# Side-chain replacements in a minibinder against a *Streptomyces* pyridoxamine 5'-phosphate oxidase family protein

Target, possibly one domain of the protein: MDHETARRPDHRPAPDPARSTEQLDRSEALRLLGTVSLGRIVFTHQALPAIRPMSHIVDGEDVLVQLDEGASHASLVAMPGEPGIVLAYEADAIDPDTHLGWSVVVVGYTELVVNRDEAERLAALLDPWRNEAMPRILRIRSELVTGFRLWPEPRPIPAAGEVRPRF

Starting binder, 82 residues: MKRPADLYRERLEEFREYFRQAIENVNLSDEEAVALAGQALSGAAEKAAKAVEEAESEEEAEEILRLLADFGRFLVEVLESR

Backbone model:
Amino acid sequence: MDHETARRPDHRPAPDPARSTEQLDRSEALRLLGTVSLGRIVFTHQALPAIRPMSHIVDGEDVLVQLDEGASHASLVAMPGEPGIVLAYEADAIDPDTHLGWSVVVVGYTELVVNRDEAERLAALLDPWRNEAMPRILRIRSELVTGFRLWPEPRPIPAAGEVRPRF
Amino acid sequence: MKRPADLYRERLEEFREYFRQAIENVNLSDEEAVALAGQALSGAAEKAAKAVEEAESEEEAEEILRLLADFGRFLVEVLESR
């Protein structure tokens, strides 16, 4: 038996239990969201929760996704403003071995991008290999933005403390 | 100061423009176009109810409801023109 194969380190290190969590503010969360291009849209379809992987970009404070064909997209198209359709969009970059990184969730109302030139420009940014006329682009207005980042210990000193809820 | 009916009319014009552009510029399926129209009508009806609560006369409330009815006919007309 070859001893060289027995000496290979082939076990995954245990996660470091001394990791710390930082809540992200809105601007940092949106910045991080813009550094990746894949996430998932979370919505209601026929009264049940549904999750779909999506490519995205961030434009200002909004999330833009291009819809693929299919009847399930009727649950995602909406008029602008209230009452509108509210959904969530999540993206993250978490190392599968260390479990360090970040996660961001945007919750907000959706609308179609109806200006033809804008929709074509956004489609080219979202998927430069596709060349569809009249693309279906959803804009997700970032009403609520939440996120967290995981750090190894020792962690950075927080800038300010938060008052504990009392009840 | 603008009347509730005037504010409602302005909101419906925004809805009309958005809906017309969606139908003209986005490759919506028939199901998606009908769903969008349903949401537009539902939103217009909800805003009409609020505007009627604020109306200063029965005549103004009737005006708001006529604007809603006209909006419903607009949606059908645009869908049929696809």

The site comprised a target loop running from His73 to Ile85 and a neighbouring surface around Leu112, Val114, Met134 and Arg136. The binder faced it with its first two helices and their connecting loop. All structures and effects on binding were computed, so they are presumably reasonable estimates but not measurements. Each candidate was compared with the reference, the best design up to that point.

## 1. F19M/Q21R

If F19M/Q21R was applied, binding was predicted to fall sharply. In the binder's first helix, Phe19 had rested on target Met79 and Gln21 on target Val114. The candidate could not be placed reliably, and the two effects could not be separated.

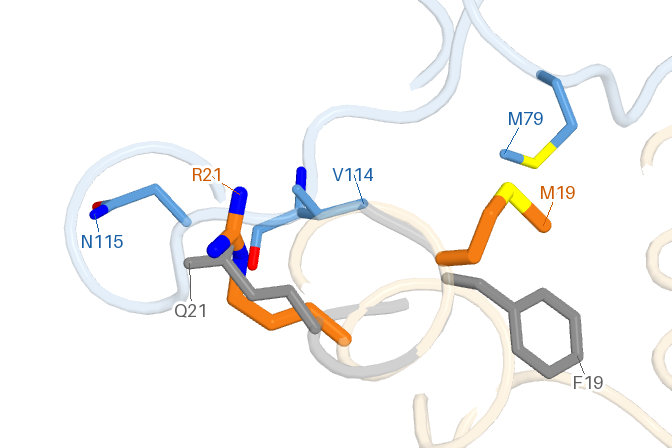
F19M/Q21R overlaid on the reference pose, with old side chains gray, new ones orange, and target Met79, Val114 and Asn115 blue. Here and below, any dashes link polar atoms that lie close in one sampled model; the description keeps to bonds found in a majority of the models.

## 2. L28E

For L28E, the computed verdict was a severely impaired binder. Leu28, in the binder's loop, had lain against target Leu112, whereas glutamate gave no dependable complex. A charge was probably costly beside that hydrocarbon side chain.

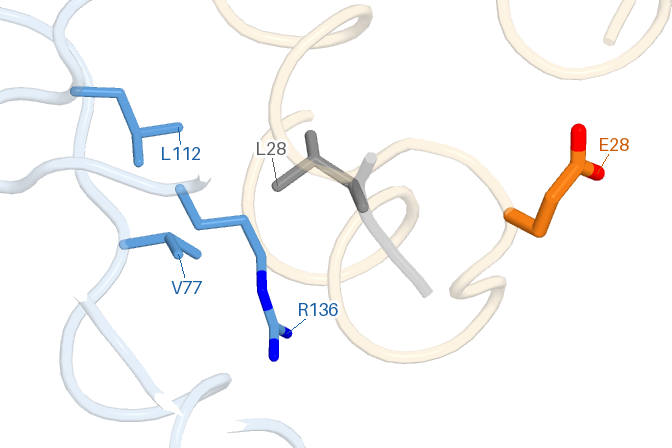
L28E overlaid on the reference pose, near target Val77, Leu112 and Arg136.

## 3. Y18N/E32D

When Y18N/E32D was introduced, the modelled complex was much weaker, and its geometry uncertain. Binder Tyr18 had touched target Met79, Pro80, Leu112 and Val114 and hydrogen-bonded to the Leu112 backbone. In the second helix, Glu32 had met target His73 and Ala74 and formed a salt bridge with Arg136. Asparagine presumably could not span the surface covered by the ring, although neither replacement was isolated.

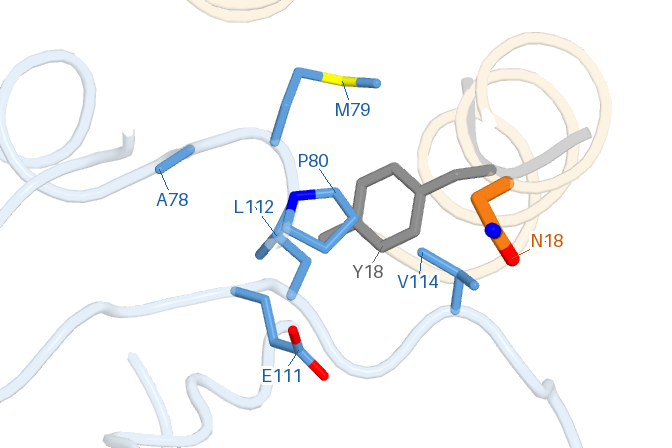
Y18N overlaid on the reference pose, near target Met79, Pro80, Leu112 and Val114.

## 4. R11L

The likely effect of R11L was neither stronger nor weaker predicted binding. Neither arginine nor leucine at this first-helix position touched the target consistently, and the replacement was not kept.

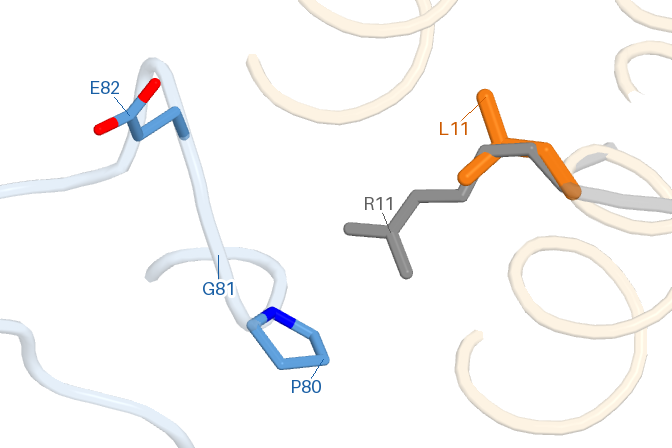
R11L with target Pro80, Gly81 and Glu82.

## 5. L36A

If L36A was applied, binding was expected to drop steeply. Leu36, in the second helix, had nestled against target Val77, Ala78 and Met79. Alanine gave no reliable arrangement, probably because its methyl group was too short to cover this nonpolar stretch.

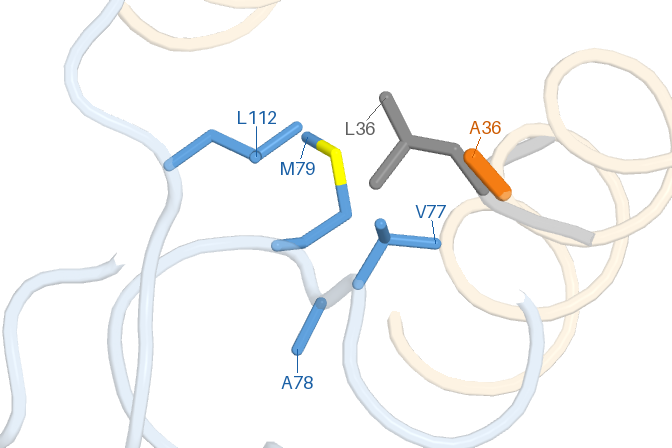
L36A overlaid on the reference pose, near target Val77, Ala78 and Met79.

## 6. V26E/E32V

The V26E/E32V candidate was predicted to be a greatly impaired binder, and its placement was unresolved. Val26, in the binder's loop, had contacted target Val114 and Arg136. The pair put a charge at that position and removed the carboxylate with which binder Glu32 had paired with target Arg136. Either could have been responsible.

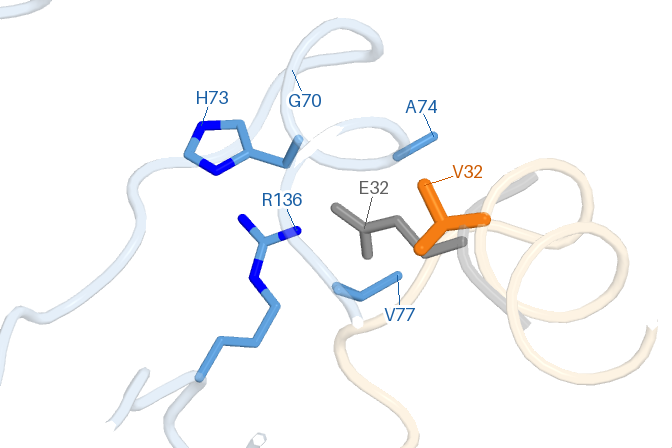
E32V overlaid on the reference pose, near target His73, Ala74 and Arg136.

## 7. E24D/V26A

When E24D/V26A was introduced, the computed complex was far weaker and had no trustworthy geometry. Binder Glu24 had only grazed target Met134. Reduced packing of binder position 26 against target Val114 and Arg136 was therefore the more plausible cause, though it was not tested alone.

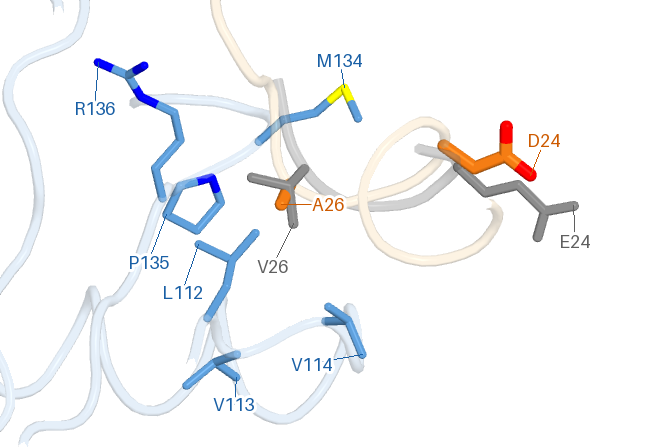
E24D/V26A with target Val114, Met134 and Arg136.

## 8. F15P/K47H

The expected effect of F15P/K47H was essentially unchanged binding. Binder Phe15 had leaned on target Met79, which proline only brushed, and histidine lost the faint contact of binder Lys47 with target Glu82. Binder Val26 also parted from target Val114. The contacts did not explain why these losses, or a proline in a helix, were tolerated. The reference stood.

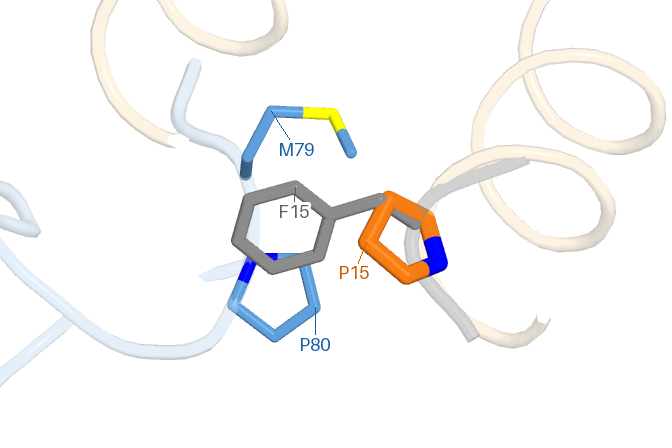
F15P with target Met79 and Pro80.

## 9. N25L/E32D

If N25L/E32D was applied, predicted binding went down, and no clear pose emerged. Binder Asn25, ending the first helix, had hydrogen-bonded to the backbone of target Val114 and touched Arg116. A leucine side chain cannot make that bond, which may explain the decline, although binder Glu32 was shortened too.

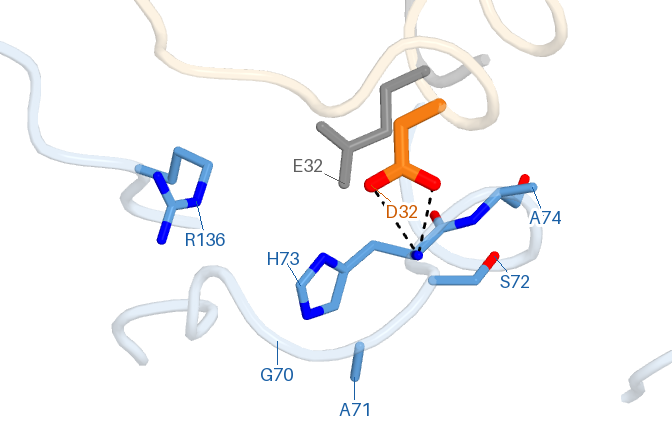
E32D with target His73, Ala74 and Arg136.

## 10. R11N/A40F

For R11N/A40F, the predicted verdict was a strongly impaired binder, with no settled position on the target. Binder Arg11 had made no lasting contact, whereas Ala40, in the second helix, had sat against target Met79. Crowding by the phenyl ring was a reasonable but unproven explanation.

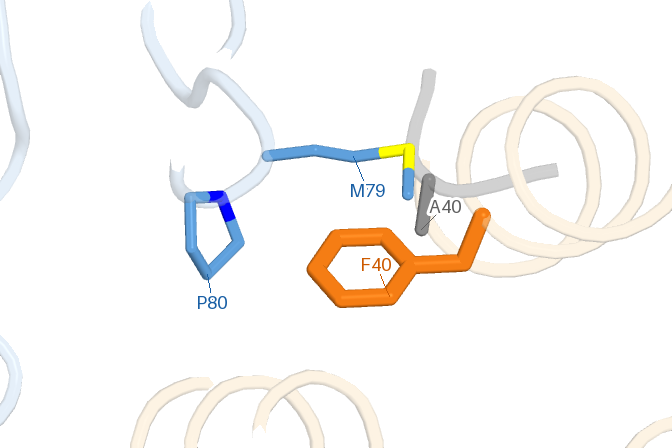
A40F with target Met79 and Pro80.

## 11. Q39W

When Q39W was introduced, the modelled complex was tighter. Gln39, in the second helix, had hydrogen-bonded to the backbone of target Val77 and touched Ala78 and Ile85. Tryptophan gave up the bond but kept the packing and extended it to target Pro83 and Gly84. Broader coverage of the loop apparently outweighed the loss, and this candidate became the reference.

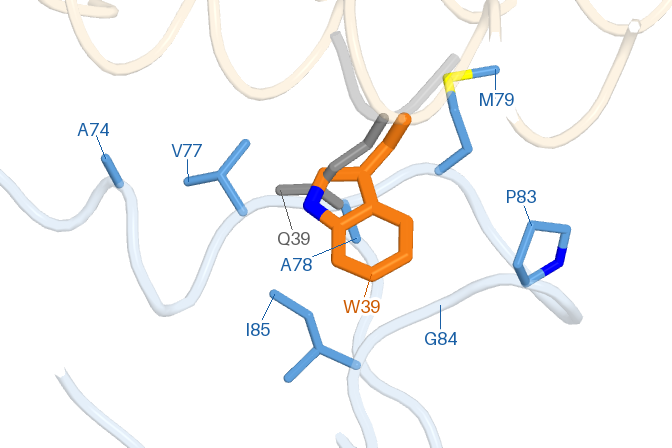
Q39W with target Ala78, Pro83, Gly84 and Ile85.

## 12. L36D

The likely effect of L36D was much weaker computed binding. In the reference, binder Leu36 lay on target Ala78 and Met79, while aspartate yielded no credible pose. Together with L36A, this suggested a need for nonpolar bulk here.

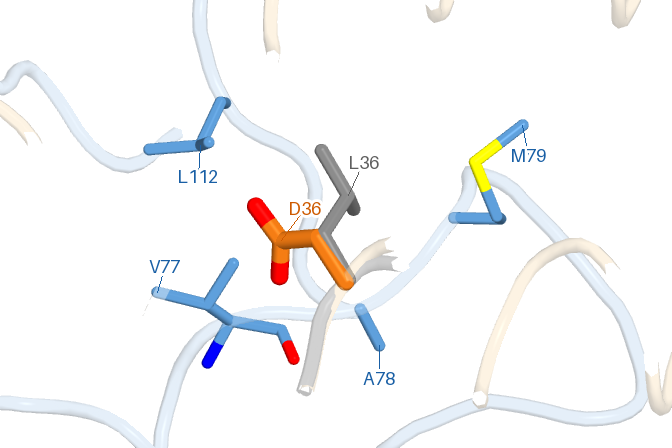
L36D overlaid on the reference pose, near target Val77, Ala78 and Met79.

## 13. F15W/W39N

If F15W/W39N was applied, binding was predicted to rise. Binder Trp15 kept the contact with target Met79, and binder Phe19 regained its own. Asn39 still touched target Ala78 but exchanged packing on Pro83, Gly84 and Ile85 for a hydrogen bond to the Met79 backbone. Engaging both the side chain and backbone of that methionine may have helped, though neither replacement could be credited alone. Both were carried forward.

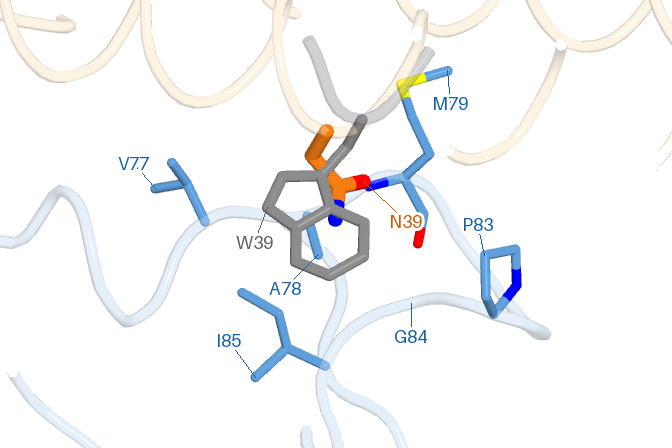
W39N with target Ala78, Met79, Pro83 and Ile85.

## 14. W15S

The W15S candidate was computed to be an impaired binder. Serine scarcely reached target Met79, on which tryptophan had rested, and binder Glu46 lost contact with target Pro83. Lost packing may have contributed, but size alone was an incomplete explanation, since proline had been tolerated here in an earlier background.

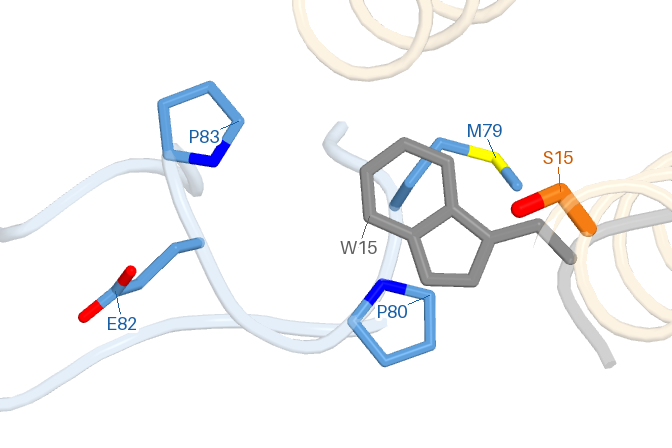
W15S with target Met79, Pro80 and Pro83.

## 15. E32D/E46Y

When E32D/E46Y was introduced, the predicted complex was tighter. Binder Asp32 lost the salt bridge to target Arg136, kept its packing and backbone hydrogen bond at His73, and added a bond to the Ala74 backbone. Further along the second helix, Tyr46 retained the contact with target Pro83 while also touching and hydrogen-bonding to Glu82.

Binder Asn27 gained a backbone hydrogen bond to target Arg136, and binder Glu31 left target Ala74. Removing a negative charge near target Glu82 may have helped, but the contributions were not separated. Both replacements entered the reference.

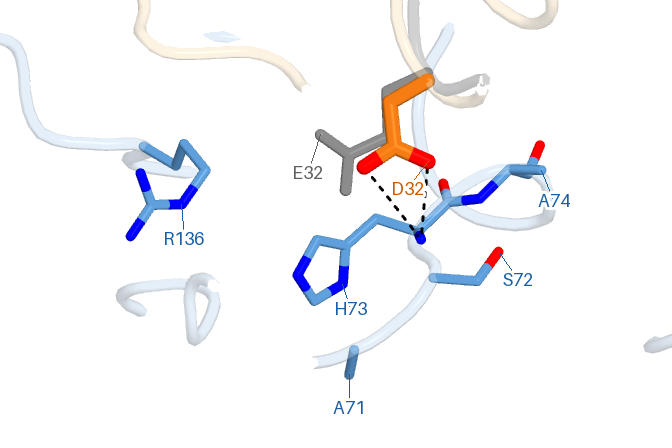
E32D with target Ser72, His73, Ala74 and Arg136.

## 16. Y18F/D32F

The expected effect of Y18F/D32F was far weaker binding. Binder Phe18 kept the tyrosine's packing and added target Val77, but lacked the hydroxyl that had bonded to the Leu112 backbone. Binder Phe32 spread over target Leu67, Glu69, His73, Ala74, Val77 and Arg136, without aspartate's hydrogen bonds.

Elsewhere, binder Arg11 and Trp15 engaged target Glu82, and Trp15 bonded to the backbone of target Pro80. Binder Phe19, Leu28 and Glu31 lost target Met79, Leu112 and Ser72, respectively. The new contacts seemingly could not compensate for the lost ones, though neither replacement could be blamed alone.

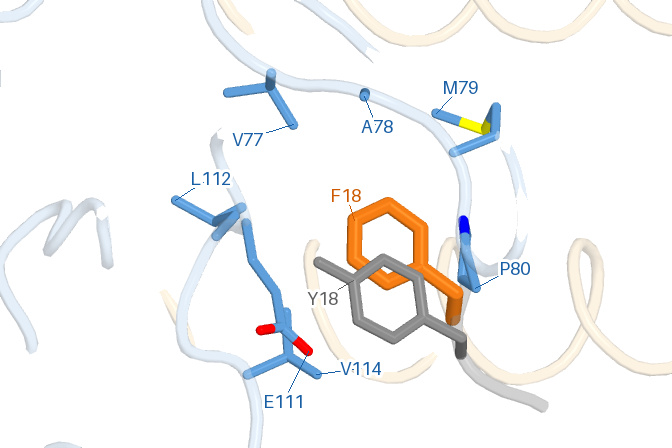
Y18F with target Val77, Met79, Leu112 and Val114.

## 17. L28A

If L28A was applied, modelled binding fell markedly, and the pose became unreliable. Alanine shortened the side chain that had met target Leu112 without adding charge, which suggested that the loss with L28E also reflected missing hydrophobic packing.

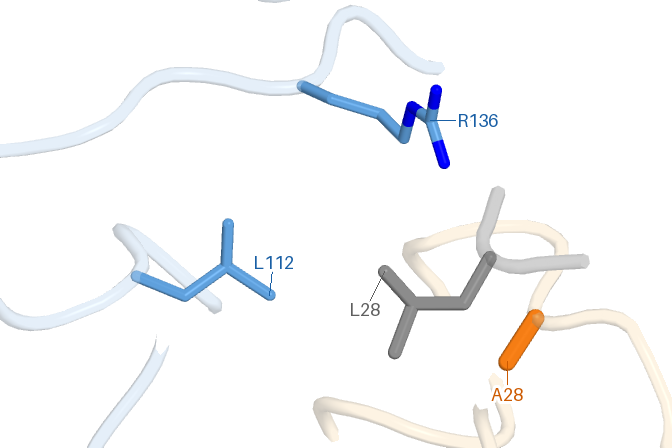
L28A with target Leu112 and Arg136.

## The final design and the preferences of the site

The best design was candidate 15, which carried F15W/E32D/Q39N/E46Y relative to the start and was predicted to bind far better, with a confidently modelled interface.

Final sequence: MKRPADLYRERLEEWREYFRQAIENVNLSDEDAVALAGNALSGAAYKAAKAVEEAESEEEAEEILRLLADFGRFLVEVLESR

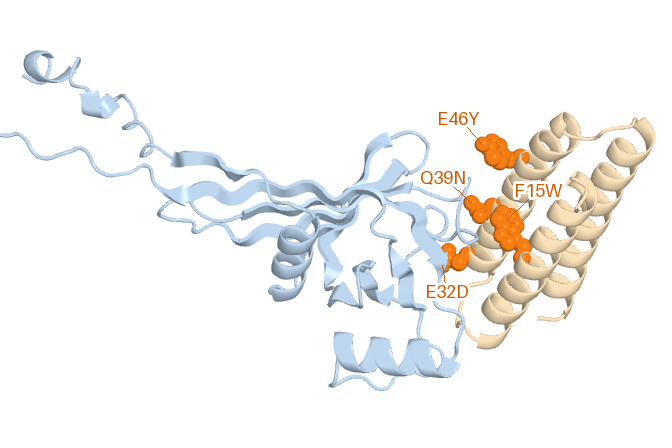
The final complex, with the target pale blue, the binder pale orange, and side chains differing from the start as orange spheres.

The predictions favored a nonpolar cluster around target Met79, formed by binder Trp15, Tyr18, Phe19, Leu36 and a small Ala40. They also favored aliphatic side chains in the binder's loop, with Val26 against target Val114 and Leu28 against target Leu112. The evidence was clearest for Leu28 and Leu36, where alanine or an acidic residue alone caused a large predicted loss.

Around this cluster, the preferred designs hydrogen-bonded to the target backbone through Tyr18, Asn25, Asp32 and Asn39, while Tyr46 reached target Glu82 and Pro83. Support for these residues came from paired replacements, and binder position 39 also accepted tryptophan. The predictions argued against shrinking or charging the aliphatic contacts and against serine at position 15. More tentatively, they disfavored bulk at position 40 and the exchange of hydrogen-bonding groups at positions 18, 25 and 32 for purely hydrophobic ones.